# Shaping a nanobody against a PaaI family thioesterase

An arginine on a helix of the target, a PaaI family thioesterase, draws hydrogen bonds from the starting nanobody's binding loops (CDRs) and framework. Beside it lie a largely nonpolar helical patch and a loop with exposed backbone.

Target sequence: MEGTIMNDLKEKALEIFRRVPYINLLQMELIEVKPGAATLELKIRDELKQPQGLLHGGAISSLIDTATAFAAATMLENGENAFTSNLTVHFLRSVKEGKVICKAKVIKSGKRLITVSADVLNESDELVATSLTSYSRN

Starting nanobody: EVQLQASGGGLVQPGGSLRLSCAASGITISSYSMSWYRQAPGKQREVVATILSSGSTQYQDSVEGRFTISRDMAKNTVYLQMNSLKPEDTAVYFCNALNLFNINDNYWGQGTQVTVSS

The predicted pose of the binder on its target:
Amino acid sequence: MEGTIMNDLKEKALEIFRRVPYINLLQMELIEVKPGAATLELKIRDELKQPQGLLHGGAISSLIDTATAFAAATMLENGENAFTSNLTVHFLRSVKEGKVICKAKVIKSGKRLITVSADVLNESDELVATSLTSYSRN
Amino acid sequence: EVQLQASGGGLVQPGGSLRLSCAASGITISSYSMSWYRQAPGKQREVVATILSSGSTQYQDSVEGRFTISRDMAKNTVYLQMNSLKPEDTAVYFCNALNLFNINDNYWGQGTQVTVSS
């Protein structure tokens, strides 16, 4: 039962990944999705770097926004939507090459707001950024 | 309840045309990514064409240039115009509605049979 539910969620998320132009523009990849959580990764490409050669904070923020959206979406009922109301990112470590992994986890799924934390890690499992994001459900 | 009613299938000769319709109730199609899928006997279901809520379209390589997905918001209906039909297009065609903002909000219609044979 749980394994079947997890496979179903990943298949649904992959259909969304295939269809959303922004996800494909950044080439974000889905690693895992489960109730209340999502893990995405992003390979660092020259187009995603700021002028000093480091991964742009906007790219990191985009990865966080996408991962937390998938985590929040697992909490929604049919016909509901959730939209980002706040995105707060603390940038803690620069990263130059390789890839980053974003792990998003729902902290609370309230009636009006879903609160999601996310950590972004480099390939050495060091914390690159951390965030708290809120979604308005309607 | 949400219903997606697909229709317009039939038997046609190679080179012929068909227009499939998917009438939706219980949802507003402008809020969904609408797709046509097909499944041939013994094969897995595959996406053929998609129209996003923005109106942007996406096509499988094998049908691009021959098939056109469109929608009529007033009738809450999605269409697939299929031209230059080939035997390999023979399949059951299904309509799908997927909310790109809600992973749990996904609906499938009953299929309509398309058969292309001489």
């Amino acid at each position: 039962m749980e394994g079947t539910i997890m496979n179903d969620l990943k298949e649904k998320a992959l259909e969304i990944f295939r269809r959303v132009p922004y996800i494909n523009l950044l080439q974000m990849e889905l690693i895992e999705v489960k109730p209340g959580a999502a893990t995405l990764e992003l390979k660092i490409r020259d187009e995603l770097k700021q002028p000093q050669g480091l991964l742009h904070g906007g790219a990191i923020s985009s990865l966080i926004d996408t991962a937390t959206a998938f985590a929040a979406a697992t909490m929604l009922e049919n016909g509901e939507n959730a939209f980002t109301s706040n995105l707060t990112v603390h940038f803690l470590r620069s990263v130059k090459e390789g890839k980053v992994i974003c792990k998003a986890k729902v902290i609370k799924s309230g009636k009006r707001l879903i609160t999601v934390s996310a950590d972004v890690l480099n390939e050495s499992d060091e914390l690159v950024a951390t965030s708290l994001t809120s979604y308005s459900r309607n | 309840e949400v219903q997606l009613q697909a229709s317009g299938g039939g038997l046609v000769q190679p080179g012929g045309s068909l227009r499939l319709s998917c009438a939706a109730s219980g949802i507003t199609i402008s809020s969904y990514s609408m797709s046509w899928y097909r499944q041939a006997p013994g094969k897995q279901r595959e996406v053929v064409a998609t129209i996003l809520s923005s109106g942007s379209t996406q096509y499988q390589d094998s049908v691009e240039g021959r098939f056109t997905i469109s929608r009529d918001m007033a009738k809450n209906t999605v269409y697939l115009q299929m031209n230059s039909l080939k035997p390999e297009d023979t399949a059951v065609y299904f309509c799908n509605a997927l909310n790109l903002f809600n992973i749990n909000d996904n609906y499938w219609g009953q299929g309509t049979q398309v058969t292309v044979s001489s």

That arginine is Arg19, with each chain numbered sequentially rather than by an antibody scheme. All structures and outcomes here are computed predictions, and real binding may differ. Substitutions are always in the nanobody, and each round starts from the best design so far, the working design.

## Round 1

Problem: Phe101 in CDR3 only grazes target Ala73, Leu76 and Asn81. What does Phe101 to Arg do?

Solution: It is predicted to improve binding and enters the working design. Arg101 rests against target Phe83. The gain may come from that contact or simply from removing a poorly buried ring.

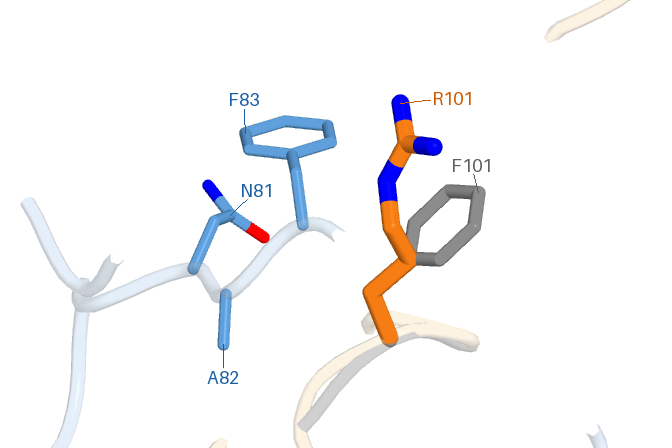
Phe101 to Arg, with the old side chain gray, the new one orange, and target Asn81, Ala82 and Phe83 blue. Only one of the repeated predictions is pictured each time, with dashes for its possible hydrogen bonds; some don't hold up in repeat predictions, and the text doesn't count them.

## Round 2

Problem: Gln58 hydrogen-bonds to target Arg19's backbone, Asn99 bonds to target Asn81, and Leu100 lies against target Ile16 and Arg19. How do Gln58 to Glu, Asn99 to Asp and Leu100 to Phe fare together?

Solution: They are expected to hurt greatly and are dropped. No reliable binding pose emerges, so the added charges and the larger ring all remain suspects.

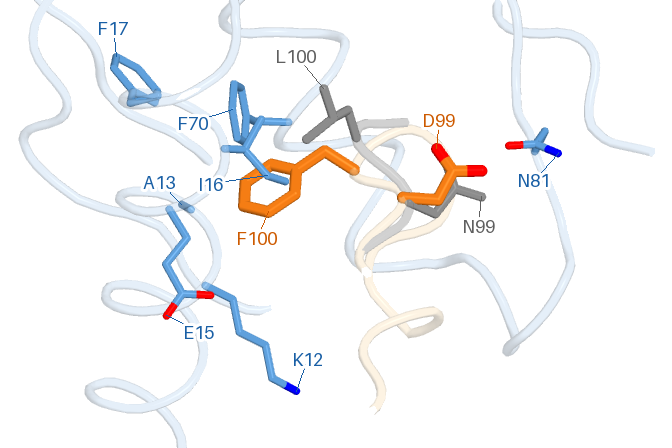
Leu100 to Phe and Asn99 to Asp, overlaid on the earlier pose near target Ile16, Phe17 and Asn81.

## Round 3

Problem: Asn99 bonds to target Asn81, while Ile103 nestles in the target's helical patch of Leu9, Lys12, Ala13, Ile16, Ala73 and Thr74. What follows from Asn99 to Arg with Ile103 to Arg?

Solution: Predicted binding is severely impaired, and the working design stands. The nanobody's placement becomes uncertain. Burying charge in the patch is a plausible cause, though neither substitution is tested alone.

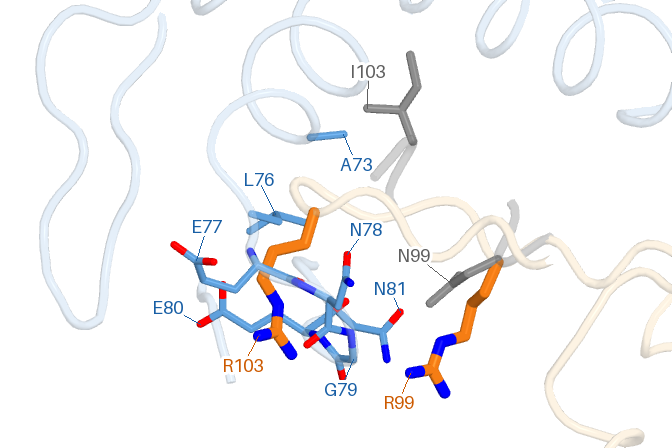
Ile103 to Arg and Asn99 to Arg, overlaid on the earlier pose near target Ala73, Leu76 and Asn81.

## Round 4

Problem: Ser35 hydrogen-bonds to target Arg19, Leu52 touches target Pro21, and Asn104 bonds to the target backbone at Thr74 and Leu76. What comes of Ser35 to Thr, Leu52 to Ile and Asn104 to Arg?

Solution: The set is expected to hurt badly and is discarded. Without a dependable pose, contacts cannot say why, although new branching might crowd the space around Arg19.

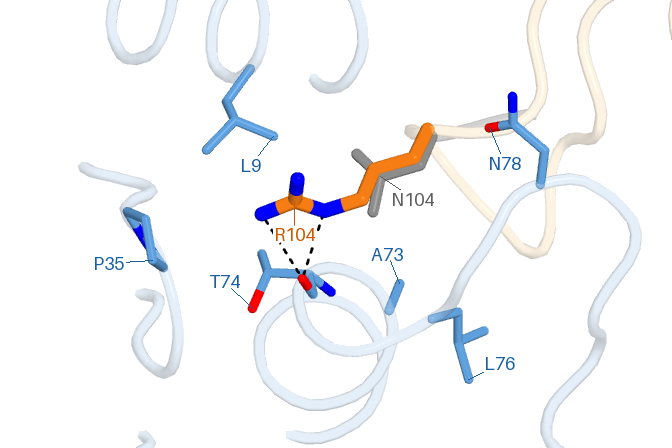
Asn104 to Arg near target Thr74, Leu76 and Asn78.

## Round 5

Problem: Asn104 bonds to the backbone of target Thr74 and Leu76, and Asn106 brushes target Lys12 and Glu15. What happens with Asn104 to Met and Asn106 to Asp?

Solution: The pair is expected to help, and both carry forward. Met104 leans on Thr74, and Asp106 forms a salt bridge with Lys12. Nearby, Ile103 gains a backbone hydrogen bond to Lys12 and touches target Phe70, while Leu98 loses its packing against target Arg19. Charge pairing, nonpolar packing or both could explain the gain.

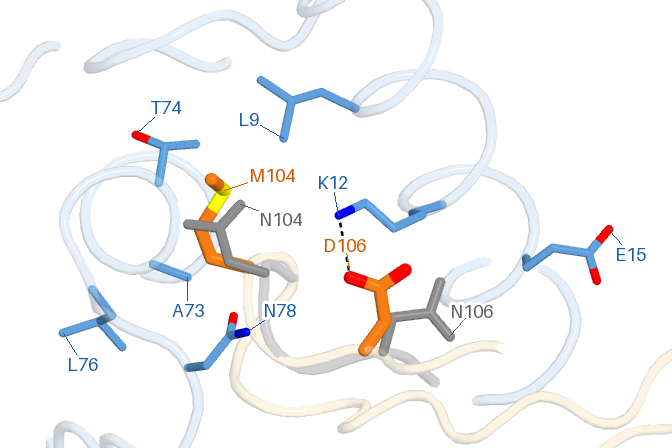
Asn104 to Met and Asn106 to Asp near target Lys12, Glu15 and Thr74.

## Round 6

Problem: Ser56 in CDR2 has no lasting contact with the target. What is the effect of Ser56 to Gly?

Solution: Predicted binding is essentially unchanged, so serine stays. Glycine finds no steady partner either, suggesting that this position lies outside the interface.

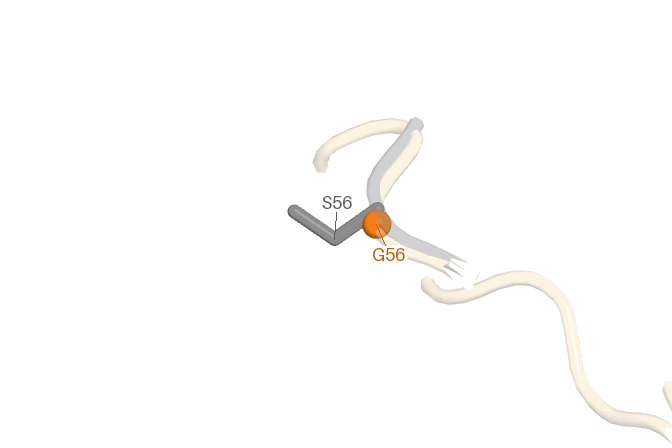
Ser56 to Gly, with no target residue near enough to draw.

## Round 7

Problem: Ser35 bonds to target Arg19, Ile103 fills the helical patch, and Met104 touches target Thr74. How do Ser35 to Trp, Ile103 to Tyr and Met104 to His fare?

Solution: Together they are predicted to impair binding sharply, and none is kept. No convincing complex forms in the model. The rings may be too bulky, but no single one can be blamed.

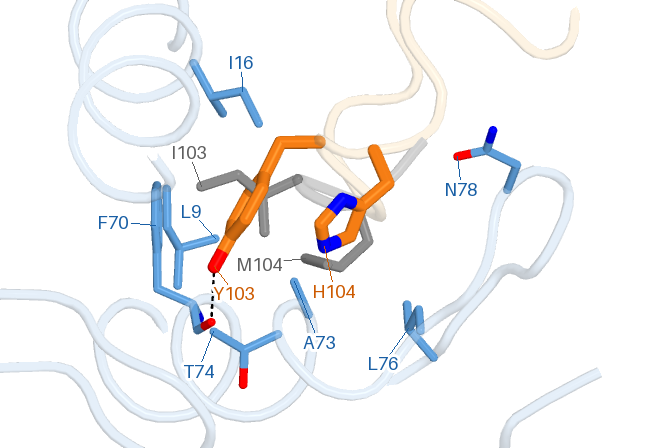
Ile103 to Tyr and Met104 to His near target Ile16, Phe70 and Thr74.

## Round 8

Problem: Asn102 lies against target Leu76 and hydrogen-bonds to the backbone of target Glu77 and Glu80. What does Asn102 to Gln do?

Solution: This alone is expected to hurt greatly, so asparagine remains. The pose becomes unreliable. Glutamine carries the same amide one carbon farther out, probably beyond the reach that suits those backbone bonds.

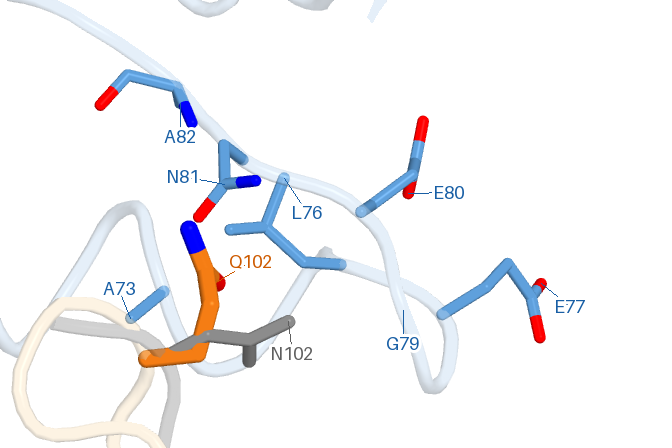
Asn102 to Gln, overlaid on the earlier pose near target Leu76, Glu77 and Glu80.

## Round 9

Problem: Ile103 sits in the helical patch, its backbone bonded to target Lys12. What about Ile103 to Gln?

Solution: A large impairment of binding is predicted, and isoleucine stays. The nanobody has no clear placement, likely because a polar amide is poorly satisfied among nonpolar neighbors.

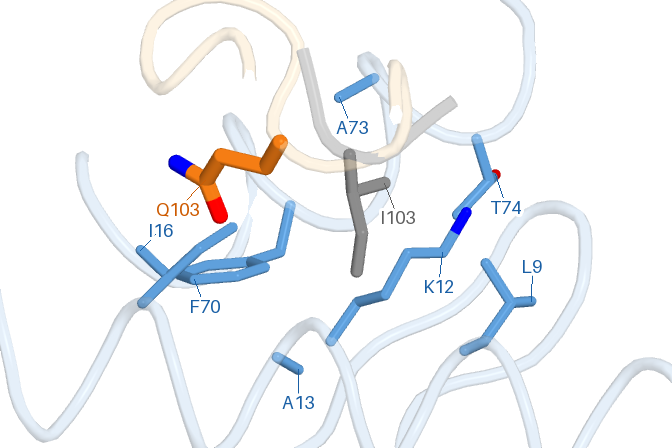
Ile103 to Gln, overlaid on the earlier pose near target Leu9, Ile16 and Ala73.

## Round 10

Problem: Leu98 skims target Lys12, Glu15, Ile16 and Arg19; Leu100 touches target Ile16, Arg19 and Val20; Asn102 bonds to the target loop's backbone. What results from Leu98 to His, Leu100 to Glu and Asn102 to Thr?

Solution: The combination is expected to hurt severely and is set aside. No trustworthy pose results. Charge against nonpolar residues, or lost backbone bonds, could be responsible.

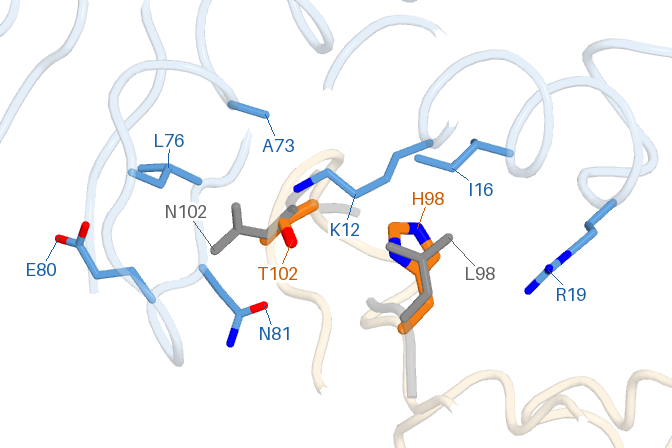
Asn102 to Thr and Leu98 to His, overlaid on the earlier pose near target Ile16, Arg19 and Leu76.

## Round 11

Problem: Ser31 and Ser53 lack steady target contacts, and Arg101 rests on target Phe83. How do Ser31 to Asn, Ser53 to Pro and Arg101 to Leu fare?

Solution: They are predicted to improve binding, and all join the working design. Asn31 and Pro53 still have no steady partner, and Leu101 merely grazes target Ala73. These contacts do not explain the gain, though proline might stiffen CDR2.

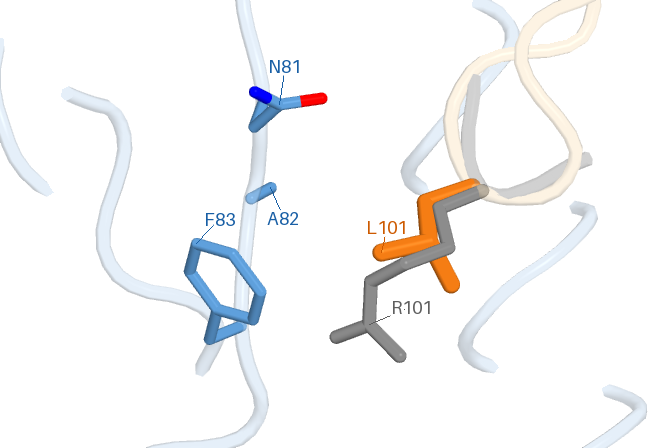
Arg101 to Leu near target Asn81, Ala82 and Phe83.

## Round 12

Problem: Ile103 occupies the helical patch and bonds through its backbone to target Lys12. What does Ile103 to Val do?

Solution: It is expected to hurt and is not adopted. Valine touches the same residues but lacks the backbone bond, and being one carbon smaller, it probably fills the patch less well. Nanobody Tyr37 gains a hydrogen bond to target Glu15, and Leu98 settles against target Glu15 and Ile16, apparently without compensating.

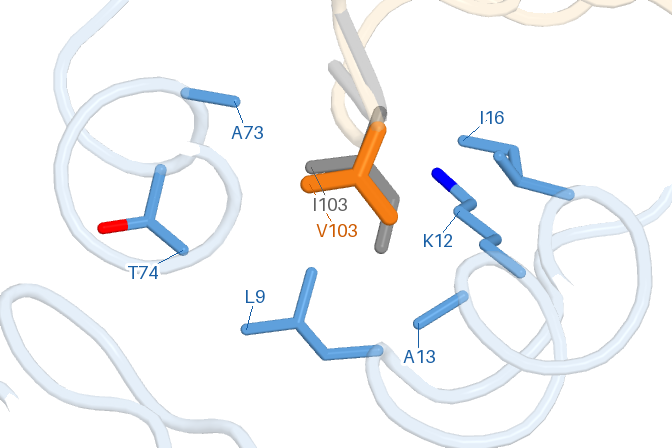
Ile103 to Val near target Leu9, Lys12 and Ile16.

## Round 13

Problem: Ser35 in CDR1 hydrogen-bonds to target Arg19. What follows from Ser35 to Ile?

Solution: Binding is predicted to be strongly impaired, so serine is retained. Ile35 presses on Arg19 without a hydrogen bond, and nanobody Ser33 loses its bond too, although Leu98 gains contact with target Ile16. The arginine's charged tip seems to need small polar partners.

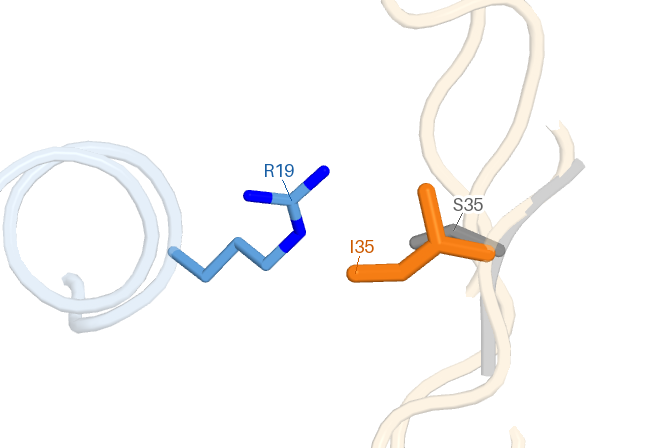
Ser35 to Ile beside target Arg19.

## Round 14

Problem: Ser33 and Ser35 bond to target Arg19, and Met104 lies on target Thr74 and Leu76. What comes of Ser33 to Gln, Ser35 to Glu and Met104 to Gln?

Solution: They are expected to hurt greatly, leaving the working design unchanged. No firm pose is found. Glutamate could pair with arginine in principle, but longer side chains may not fit here, and losing methionine may also matter.

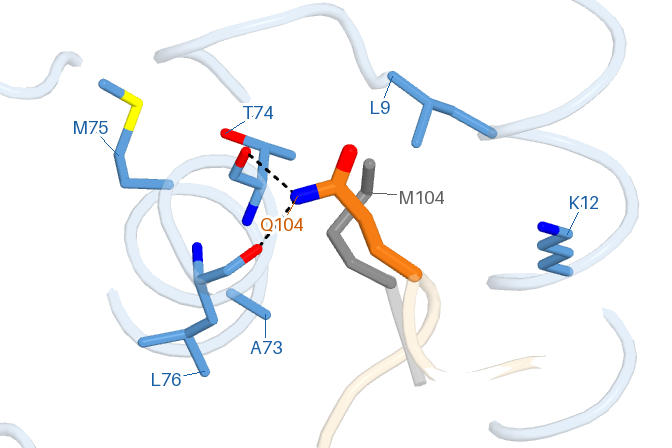
Met104 to Gln near target Thr74, Met75 and Leu76.

## Round 15

Problem: Ser33 bonds to target Arg19, and Gln58 to its backbone; Asp105 touches target Asn78 and bonds to target Gly79's backbone. What happens with Ser33 to His, Gln58 to Tyr and Asp105 to Gln?

Solution: The set is predicted to impair binding heavily and is dropped. The complex is too uncertain to read, though crowding at Arg19 or a looser hold on the loop is plausible.

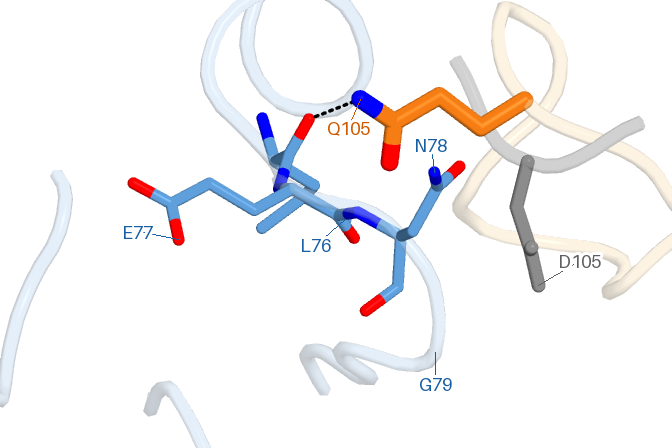
Asp105 to Gln near target Glu77, Asn78 and Gly79.

## What the target wants

The best design comes from round 11: EVQLQASGGGLVQPGGSLRLSCAASGITISNYSMSWYRQAPGKQREVVATILPSGSTQYQDSVEGRFTISRDMAKNTVYLQMNSLKPEDTAVYFCNALNLLNIMDDYWGQGTQVTVSS

It carries Ser31 to Asn, Ser53 to Pro, Phe101 to Leu, Asn104 to Met and Asn106 to Asp. Its interface is confidently modelled, and its predicted binding is far better than the starting nanobody's.

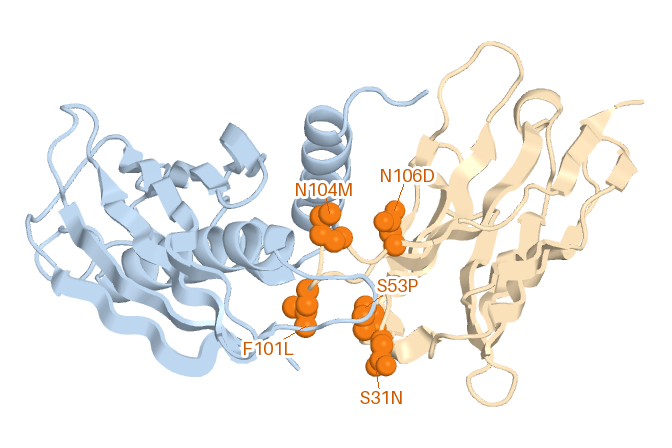
The final complex, with the target pale blue, the nanobody pale orange and substituted side chains as orange spheres.

The predictions favor small hydroxyl side chains at nanobody positions 33 and 35 for target Arg19, isoleucine at 103 for the helical patch, and asparagine's short amide at 102 for the loop backbone. As a pair, nonpolar Met104 and acidic Asp106 are also favored, the latter facing target Lys12. Nanobody Gln58, Asn99, Leu100 and Asp105 add to the interface, although they, like Ser33, are only changed in combinations. Positions 56 and 101 appear more tolerant.

The predictions disfavor bulk around target Arg19, a longer amide at nanobody position 102, and a polar or smaller side chain at 103.